The target is a GAF domain-containing protein from Chitinibacteraceae.

Target sequence: MLSPELPANEIDRIATLQRLQLLDTPPDPVFNELIEYAASALEVPHALISIVDETRQWFKASSLPGMDQTGRDISFCAHAILNPTELMEVEDALLDARFWDNPLVIGEPHIRFYAGAPIVLSNGHAIGTVCVIDTKPHALTEEQAMILRALAQIAAGEIERQYPPEPLAH

Starting minibinder: DEEEEELIEEIREKLKKMSKKHLKRLLRLVRRFAGDPDVDDDDDVDVEELIEEILRIVRDSPPDQREVIIIFARYFARLFPRRQ

This is the structural model for those sequences.
Amino acid sequence: MLSPELPANEIDRIATLQRLQLLDTPPDPVFNELIEYAASALEVPHALISIVDETRQWFKASSLPGMDQTGRDISFCAHAILNPTELMEVEDALLDARFWDNPLVIGEPHIRFYAGAPIVLSNGHAIGTVCVIDTKPHALTEEQAMILRALAQIAAGEIERQYPPEPLAH
Amino acid sequence: DEEEEELIEEIREKLKKMSKKHLKRLLRLVRRFAGDPDVDDDDDVDVEELIEEILRIVRDSPPDQREVIIIFARYFARLFPRRQ
Repeated sequence: MLSPELPANEIDRIATLQRLQLLDTPPDPVFNELIEYAASALEVPHALISIVDETRQWFKASSLPGMDQTGRDISFCAHAILNPTELMEVEDALLDARFWDNPLVIGEPHIRFYAGAPIVLSNGHAIGTVCVIDTKPHALTEEQAMILRALAQIAAGEIERQYPPEPLAH
Repeated sequence: DEEEEELIEEIREKLKKMSKKHLKRLLRLVRRFAGDPDVDDDDDVDVEELIEEILRIVRDSPPDQREVIIIFARYFARLFPRRQ
């Protein structure tokens, strides 16, 4: 298992995330609707909105039962945010040097396929992904990749509308 | 242009096959993508008004956003057809 590196501007990224006061908020129908469309349109069983915190990934929305967060070191999304302008696709995690022995691959939810589009805020920081997973290998079509990227763009805008950053003190 | 009009008419025909409920959901998604979220759901809006509003957003969007909206509409119509 390859633990993810930190983004180049990690301190500023975490400061941005904290100012939103987004973490540990209750479920929200808007975000749940987004992941429902993601799973349906991409024809996979599960979709999530994963927020990559300092030491964990926390799920603002998730179709996986009984899983609210994991450690950051096992997160696929923590790798995806390293390249904020790109969708990360893993067609088969068992064939990927980063993930073949990952706890989410060899145990629940037994990930084989992953695709994650970074949620990039207006200041350029990626705070997480809209992602999909399957227990079988898969590949997205170009249209499905466009859909996933667009859903991540919608998620970013909705996060900033609902969780505007706190003004600086003073 | 003629290609754009043909595409819009193709999308119009697909949208006509959707229920009012799903047209409202599609319109919310499209508005959020286009950066103009309208939070008010109007129960009095009819199916044709919903369709024309979606198509207005398609026409008013930059070409790269327009392509995405058309893909959303195509997939939405496939996933949620009106019951027979």

All structures and binding outcomes here are computed predictions, not measurements.

## Variant 1: Tyr75, Phe76, Phe80

What happens with valine in place of the binder's Tyr75, tyrosine in place of Phe76 and leucine in place of Phe80?

Result: Predicted binding is weaker, so the starting design remains the current lead. On helix 4, valine still touches target Ala41 and Ile147 but loses tyrosine's hydrogen bond to Glu143, a possible cost. Tyr76 keeps the contact with target Tyr37, and position 80 has no steady partner.

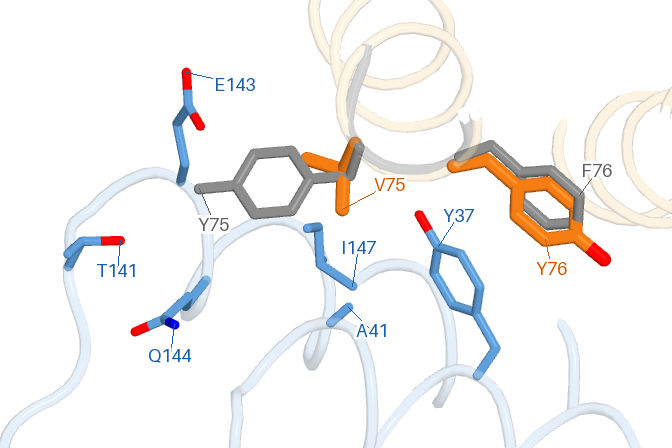
Val75 and Tyr76 near target Tyr37, Ala41 and Glu143, with old side chains gray, new ones orange and target residues blue. Dashes in these pictures mark polar contacts in a single prediction; the discussion ignores those that don't recur across predictions.

## Variant 2: Arg25, Arg74, Arg78

What about isoleucine in place of Arg25, asparagine in place of Arg74 and histidine in place of Arg78?

Result: Predicted affinity is far lower, with no reliable bound structure. The arginines pair with target Glu33, Glu143 and Glu43, respectively, so lost charge attraction is a plausible cause.

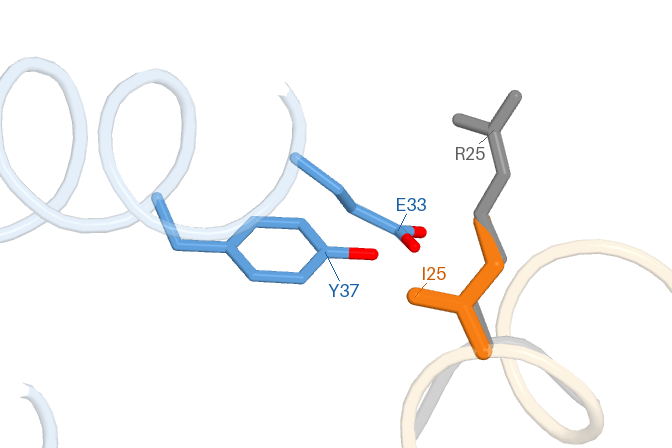
Ile25 overlaid on the lead's pose, near target Glu33 and Tyr37.

## Variant 3: Phe33, Phe72, Tyr75

How does the binder fare with tyrosine in place of Phe33, threonine in place of Phe72 and phenylalanine in place of Tyr75?

Result: These edits are expected to hurt badly. Phe72 covers target Ile147, Ala150 and Ile154, whereas threonine only grazes Ile147, probably leaving a hydrophobic gap. Tyr33 retains the old contacts, while Phe75 loses the hydrogen bond to target Glu143.

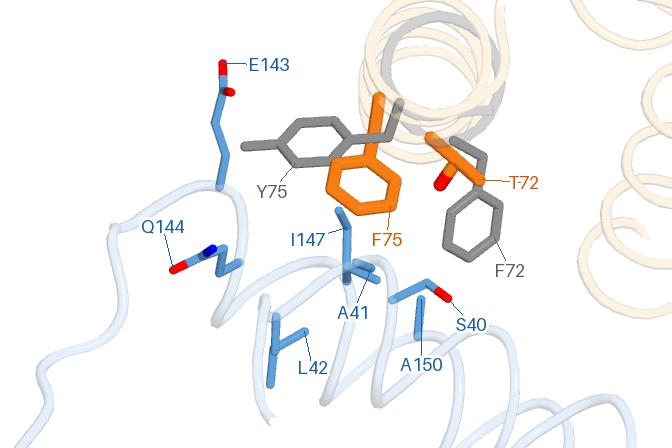
Phe75 and Thr72 near target Ala41, Glu143 and Ile147.

## Variant 4: Arg32, Ile71, Arg74

What follows from tyrosine in place of Arg32 and lysine in place of both Ile71 and Arg74?

Result: Modelled binding is much weaker, and the binder's placement is uncertain. Tyrosine cannot reproduce Arg32's salt bridge to target Glu158, and Lys71 may bring charge against the target's nonpolar Met146 and Ile147.

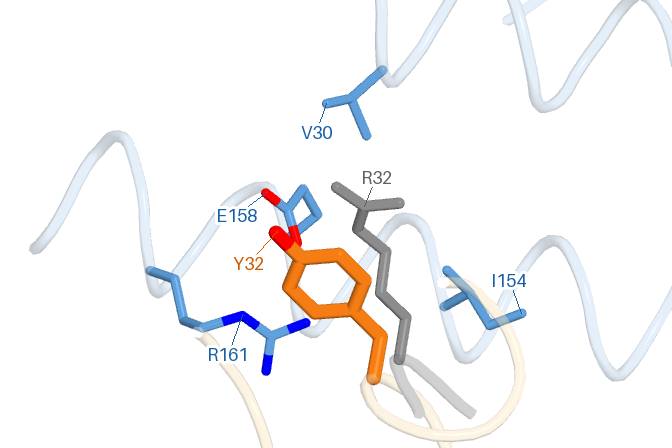
Tyr32 overlaid on the lead's pose, near target Val30, Ile154 and Glu158.

## Variant 5: Glu67, Phe72, Arg78

How about leucine in place of Glu67, tryptophan in place of Phe72 and glutamate in place of Arg78?

Result: Predicted affinity is sharply lower, with no dependable pose. Leucine changes a contact with target Met146, tryptophan may crowd the space Phe72 fills, and Glu78 may repel target Glu43.

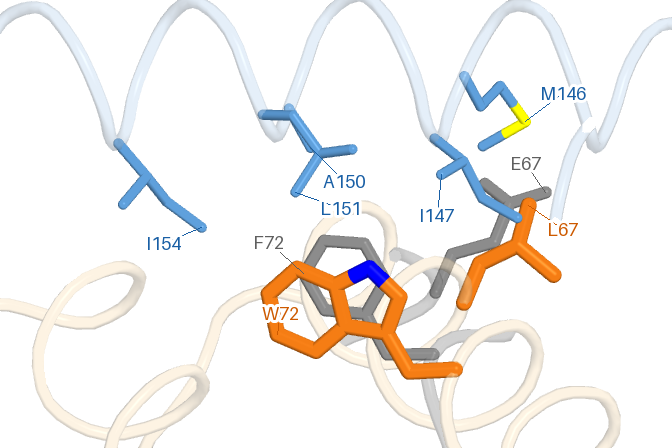
Trp72 and Leu67 overlaid on the lead's pose, near target Met146 and Ala150.

## Variant 6: Arg28, Leu29, Phe33

What if helix 2 carries tyrosine in place of both Arg28 and Leu29, and glutamate in place of Phe33?

Result: Far weaker binding is predicted, without a trustworthy structure. Arg28's charge pairing with target Glu33 is removed, and Tyr29 may crowd target Tyr37 and Ile154. The new glutamate seems ill suited to target Ala150 and Ile154.

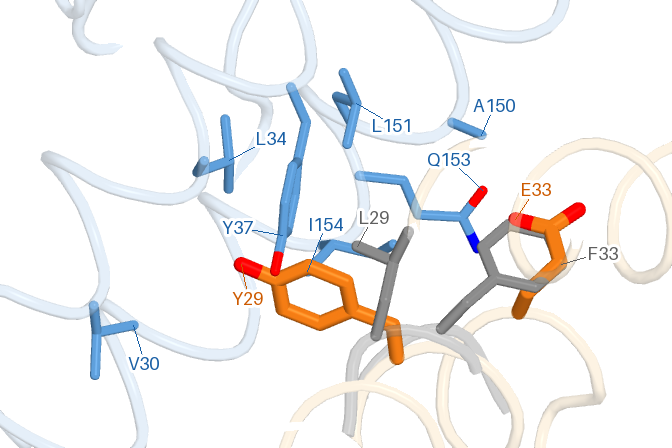
Binder Tyr29 and Glu33 near target Tyr37, Ala150 and Ile154.

## Variant 7: Phe33, Ile71, Tyr75

What comes of tyrosine in place of Phe33, alanine in place of Ile71 and phenylalanine in place of Tyr75?

Result: Predicted affinity is higher, and this becomes the current lead. Phe75 trades target Glu143 for contact with target Tyr37. Ala71 gives up target Met146, which binder Val68 picks up, and binder Arg32 gains a salt bridge to target Glu33.

Variant 3 shares Tyr33 and Phe75, so the difference lies at positions 71 and 72. The interface appears to accept shrinking Ile71 far more readily than shrinking Phe72.

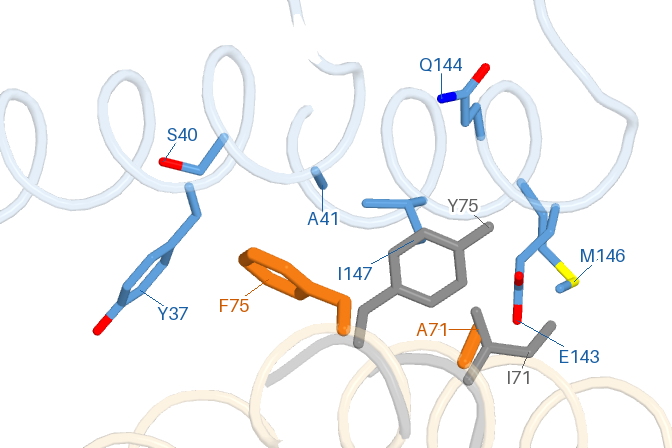
Phe75 and Ala71 near target Tyr37, Met146 and Ile147.

## Variant 8: Lys21, Pro37, Ile57

What does tyrosine do in place of each of Lys21, Pro37 and Ile57?

Result: The trio is expected to help and is carried into the current lead. In a loop, binder Tyr37 rests against target Arg161, which proline no longer steadily reaches. Aromatic rings pair well with arginine, which may explain the gain despite a lost bridge from Arg74 to target Glu143. The other tyrosines make no lasting target contact but could contribute indirectly.

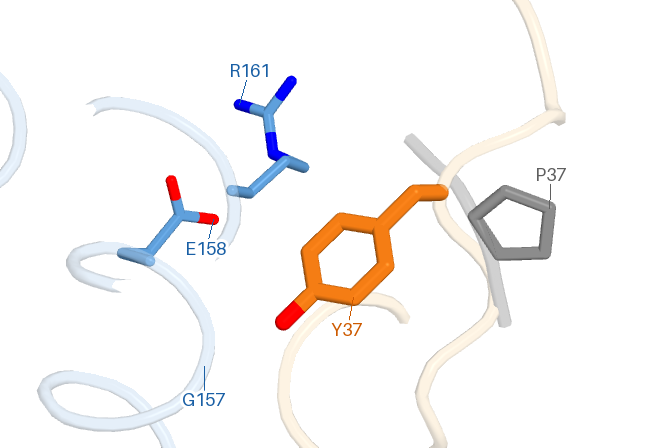
Tyrosine in place of binder Pro37, near target Glu158 and Arg161.

## Variant 9: Glu67, Val68, Ile70

What changes with lysine in place of Glu67, threonine in place of Val68 and alanine in place of Ile70?

Result: Predicted binding is about the same, so the lead stands. Lys67 and Thr68 only brush target Met146, and position 70 has no steady partner. Gains elsewhere, including Arg74's bridge to target Glu143, may offset the looser packing.

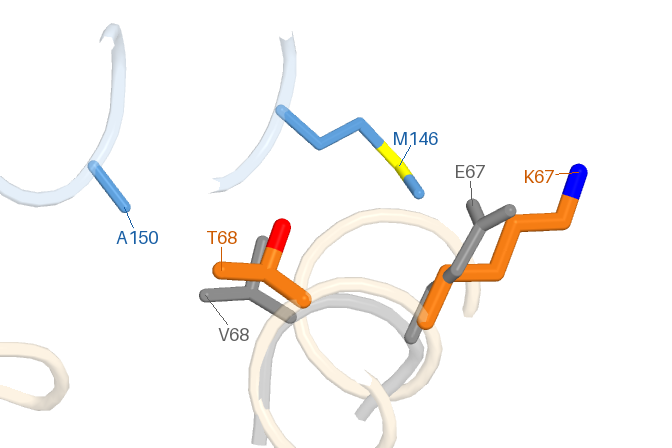
Thr68 and Lys67 near target Met146 and Ala150.

## Variant 10: Leu29, Arg74, Phe76

What about isoleucine in place of Leu29, alanine in place of Arg74 and histidine in place of Phe76?

Result: Computed affinity is much lower. Ile29 loses target Ile154, suggesting that branching matters here, while Ala74 gives up only a marginal contact. His76 still meets target Tyr37, but binder Arg25 and Phe75 let go of that ring.

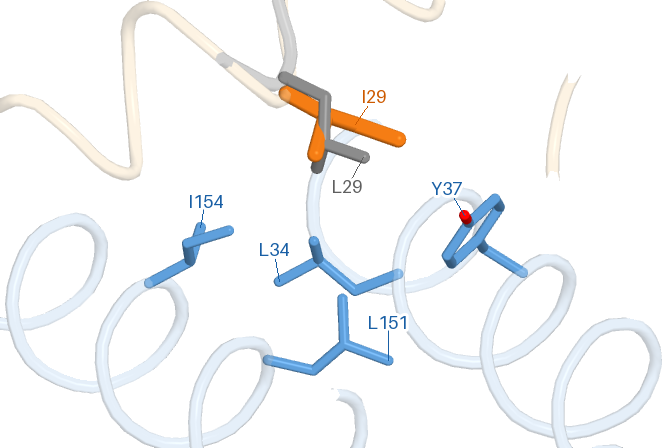
Ile29 near target Tyr37 and Ile154.

## Variant 11: Arg25, Tyr33, Tyr37

How does the binder respond to tyrosine in place of Arg25, threonine in place of Tyr33 and valine in place of Tyr37?

Result: Predicted binding is far weaker, with no convincing pose. Tyrosine cannot replace Arg25's salt bridges to target Glu33 and Glu36. The smaller Thr33 and Val37 probably cover less of target Ile154 and Arg161.

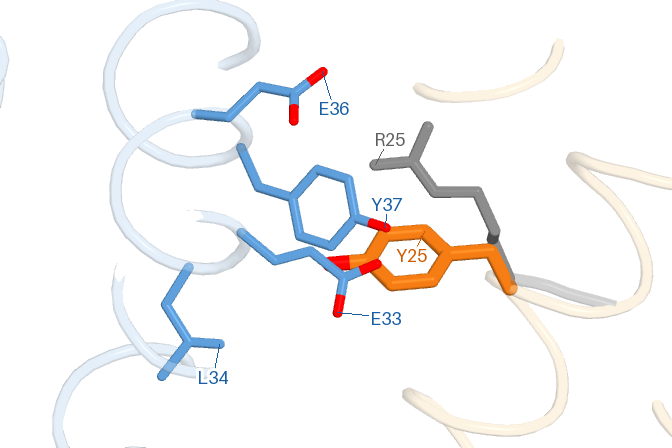
Tyr25 overlaid on the lead's pose, near target Glu33, Glu36 and Tyr37.

## Variant 12: Met18, Val68, Leu79

What happens with isoleucine in place of Met18, threonine in place of Val68 and lysine in place of Leu79?

Result: Predicted affinity is essentially unchanged, and the lead stays. Lys79 swaps contact with target Ser40 for a salt bridge to Glu43, while Thr68 keeps target Met146 but loses Ala150. These shifts may balance out. Position 18 makes no steady contact.

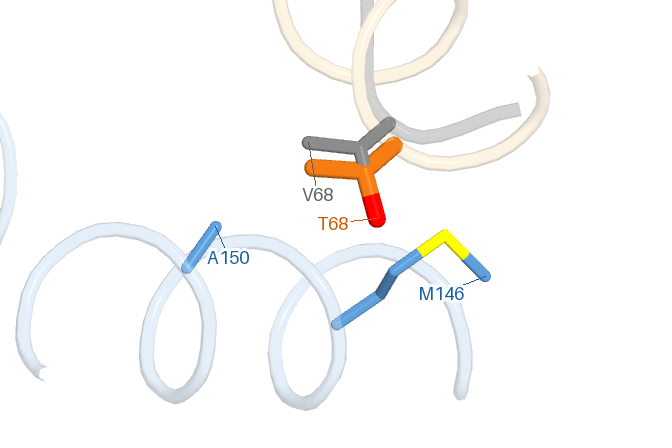
Thr68 near target Met146 and Ala150.

## Variant 13: Leu29, Val68, Phe76

How about tryptophan in place of Leu29, alanine in place of Val68 and glutamine in place of Phe76?

Result: The edits are expected to hurt greatly, and no reliable pose emerges. Beside target Tyr37, tryptophan may be too bulky and glutamine too polar. Alanine also offers target Met146 less surface.

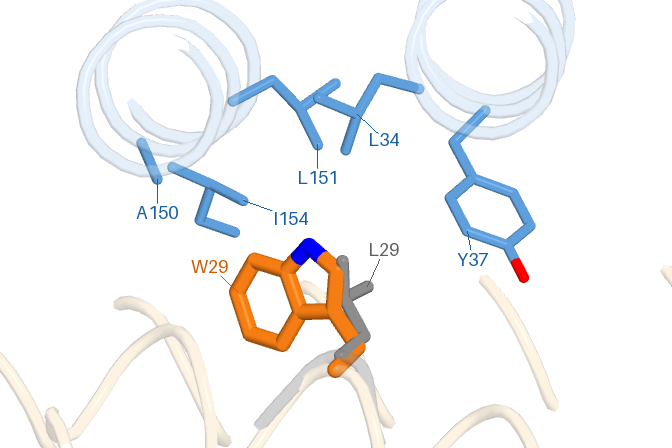
Trp29 overlaid on the lead's pose, near target Tyr37 and Ile154.

## Variant 14: Tyr33, Val68, Leu79

What follows from phenylalanine in place of Tyr33, threonine in place of Val68 and lysine in place of Leu79?

Result: Modelled binding holds about level, leaving the lead unchanged. Either ring at position 33 touches target Ala150, Gln153 and Ile154, so the hydroxyl looks dispensable. Lys79 gains a bridge to target Glu43 as Arg78 loses its own.

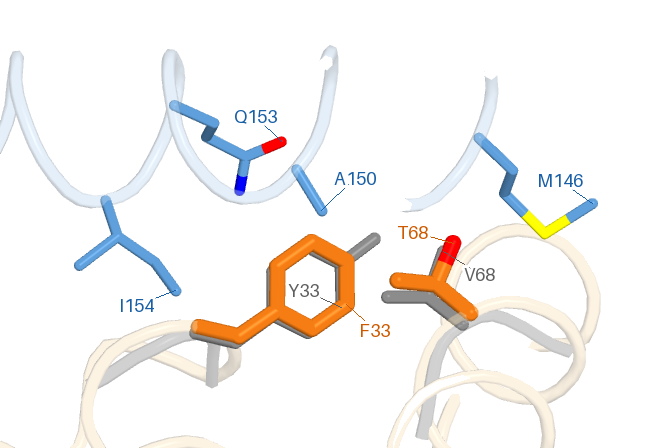
Phe33 and Thr68 near target Met146, Ala150 and Ile154.

## Variant 15: Tyr37, Phe76, Leu79

What if the binder has leucine in place of both Tyr37 and Phe76, and histidine in place of Leu79?

Result: Much lower affinity is predicted. The contacts do not explain it: Leu37 still meets target Arg161, Leu76 still meets target Tyr37, and His79 adds a hydrogen bond to target Ser40's backbone. Losing the aromatic rings may matter.

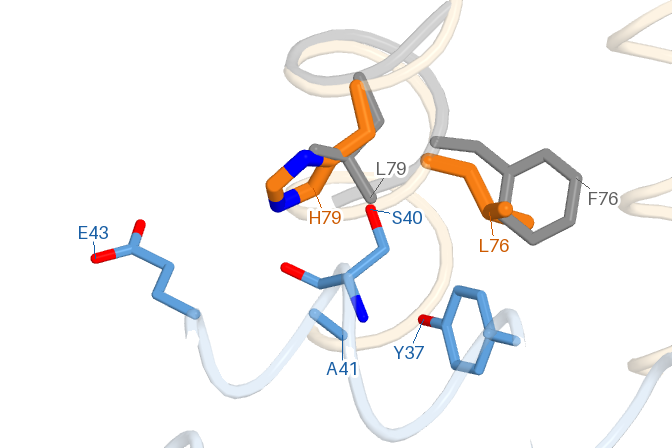
His79 and Leu76 near target Tyr37, Ser40 and Glu43.

## Variant 16: Tyr37, Phe76, Leu79 again

And with arginine in place of Tyr37, lysine in place of Phe76 and tyrosine in place of Leu79?

Result: Predicted binding is much weaker, and the pose is uncertain. Arg37 may repel target Arg161, Lys76 removes a ring beside target Tyr37, and Tyr79 could crowd target Ser40.

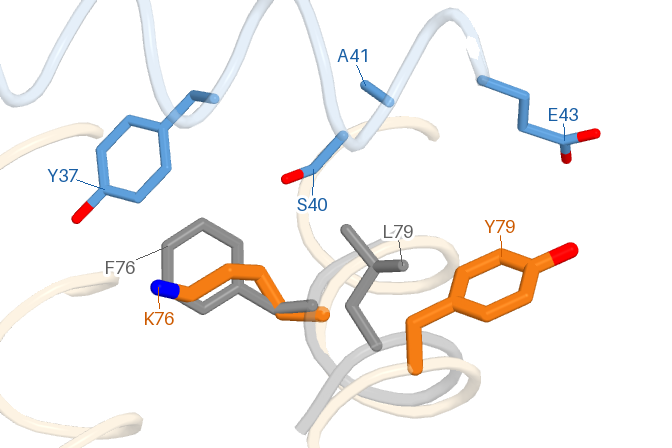
Tyr79 and Lys76 overlaid on the lead's pose, near target Tyr37 and Ser40.

## Variant 17: Arg25, Arg32, Arg78

What comes of glutamate in place of Arg25, lysine in place of Arg32 and leucine in place of Arg78?

Result: Expected affinity is far lower, with no dependable structure. Glu25 would face the like charges of target Glu33 and Glu36, and Leu78 cannot bridge to target Glu43. Lys32 stays positive but may not span target Glu33 and Glu158 as arginine does.

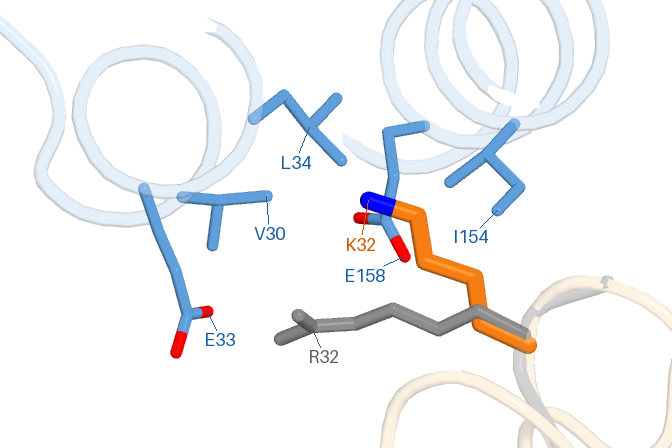
Lys32 overlaid on the lead's pose, near target Glu33 and Glu158.

## What this target wants

The best design overall is variant 8, which includes the edits of variant 7: DEEEEELIEEIREKLKKMSKYHLKRLLRLVRRYAGDYDVDDDDDVDVEELIEEILRYVRDSPPDQREVIIAFARFFARLFPRRQ

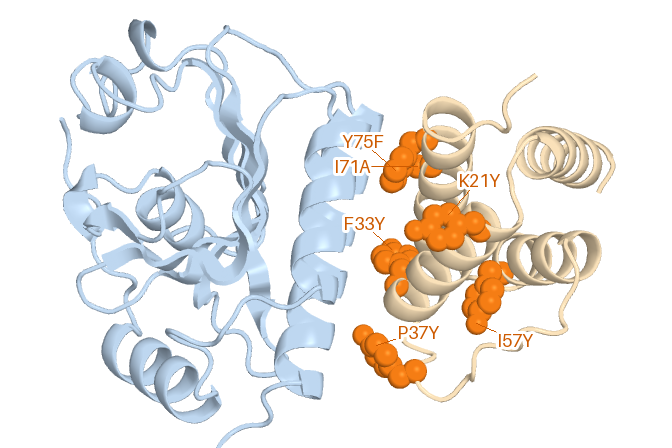
The final complex, with the target pale blue, the binder pale orange and changed side chains as orange spheres.

The predictions favor a closely fitted hydrophobic center on binder helices 2 and 4: leucine at 29, phenylalanine at 72, 75 and 76, and phenylalanine or tyrosine at 33. These cover target Tyr37, Ala41, Ile147, Ala150, Leu151 and Ile154. Alanine fits at 71, and a loop tyrosine at binder position 37 reaches target Arg161.

Around that center, they favor binder arginines at 25, 28, 32 and 78, facing target Glu33, Glu36, Glu158 and Glu43. Binder positions 67 and 68 look more tolerant, and 79 accepts lysine.

They disfavor removing or reversing those positive charges, reshaping Leu29, and replacing Phe72 or Phe76. Because every variant combines edits, these preferences at single positions remain inferences.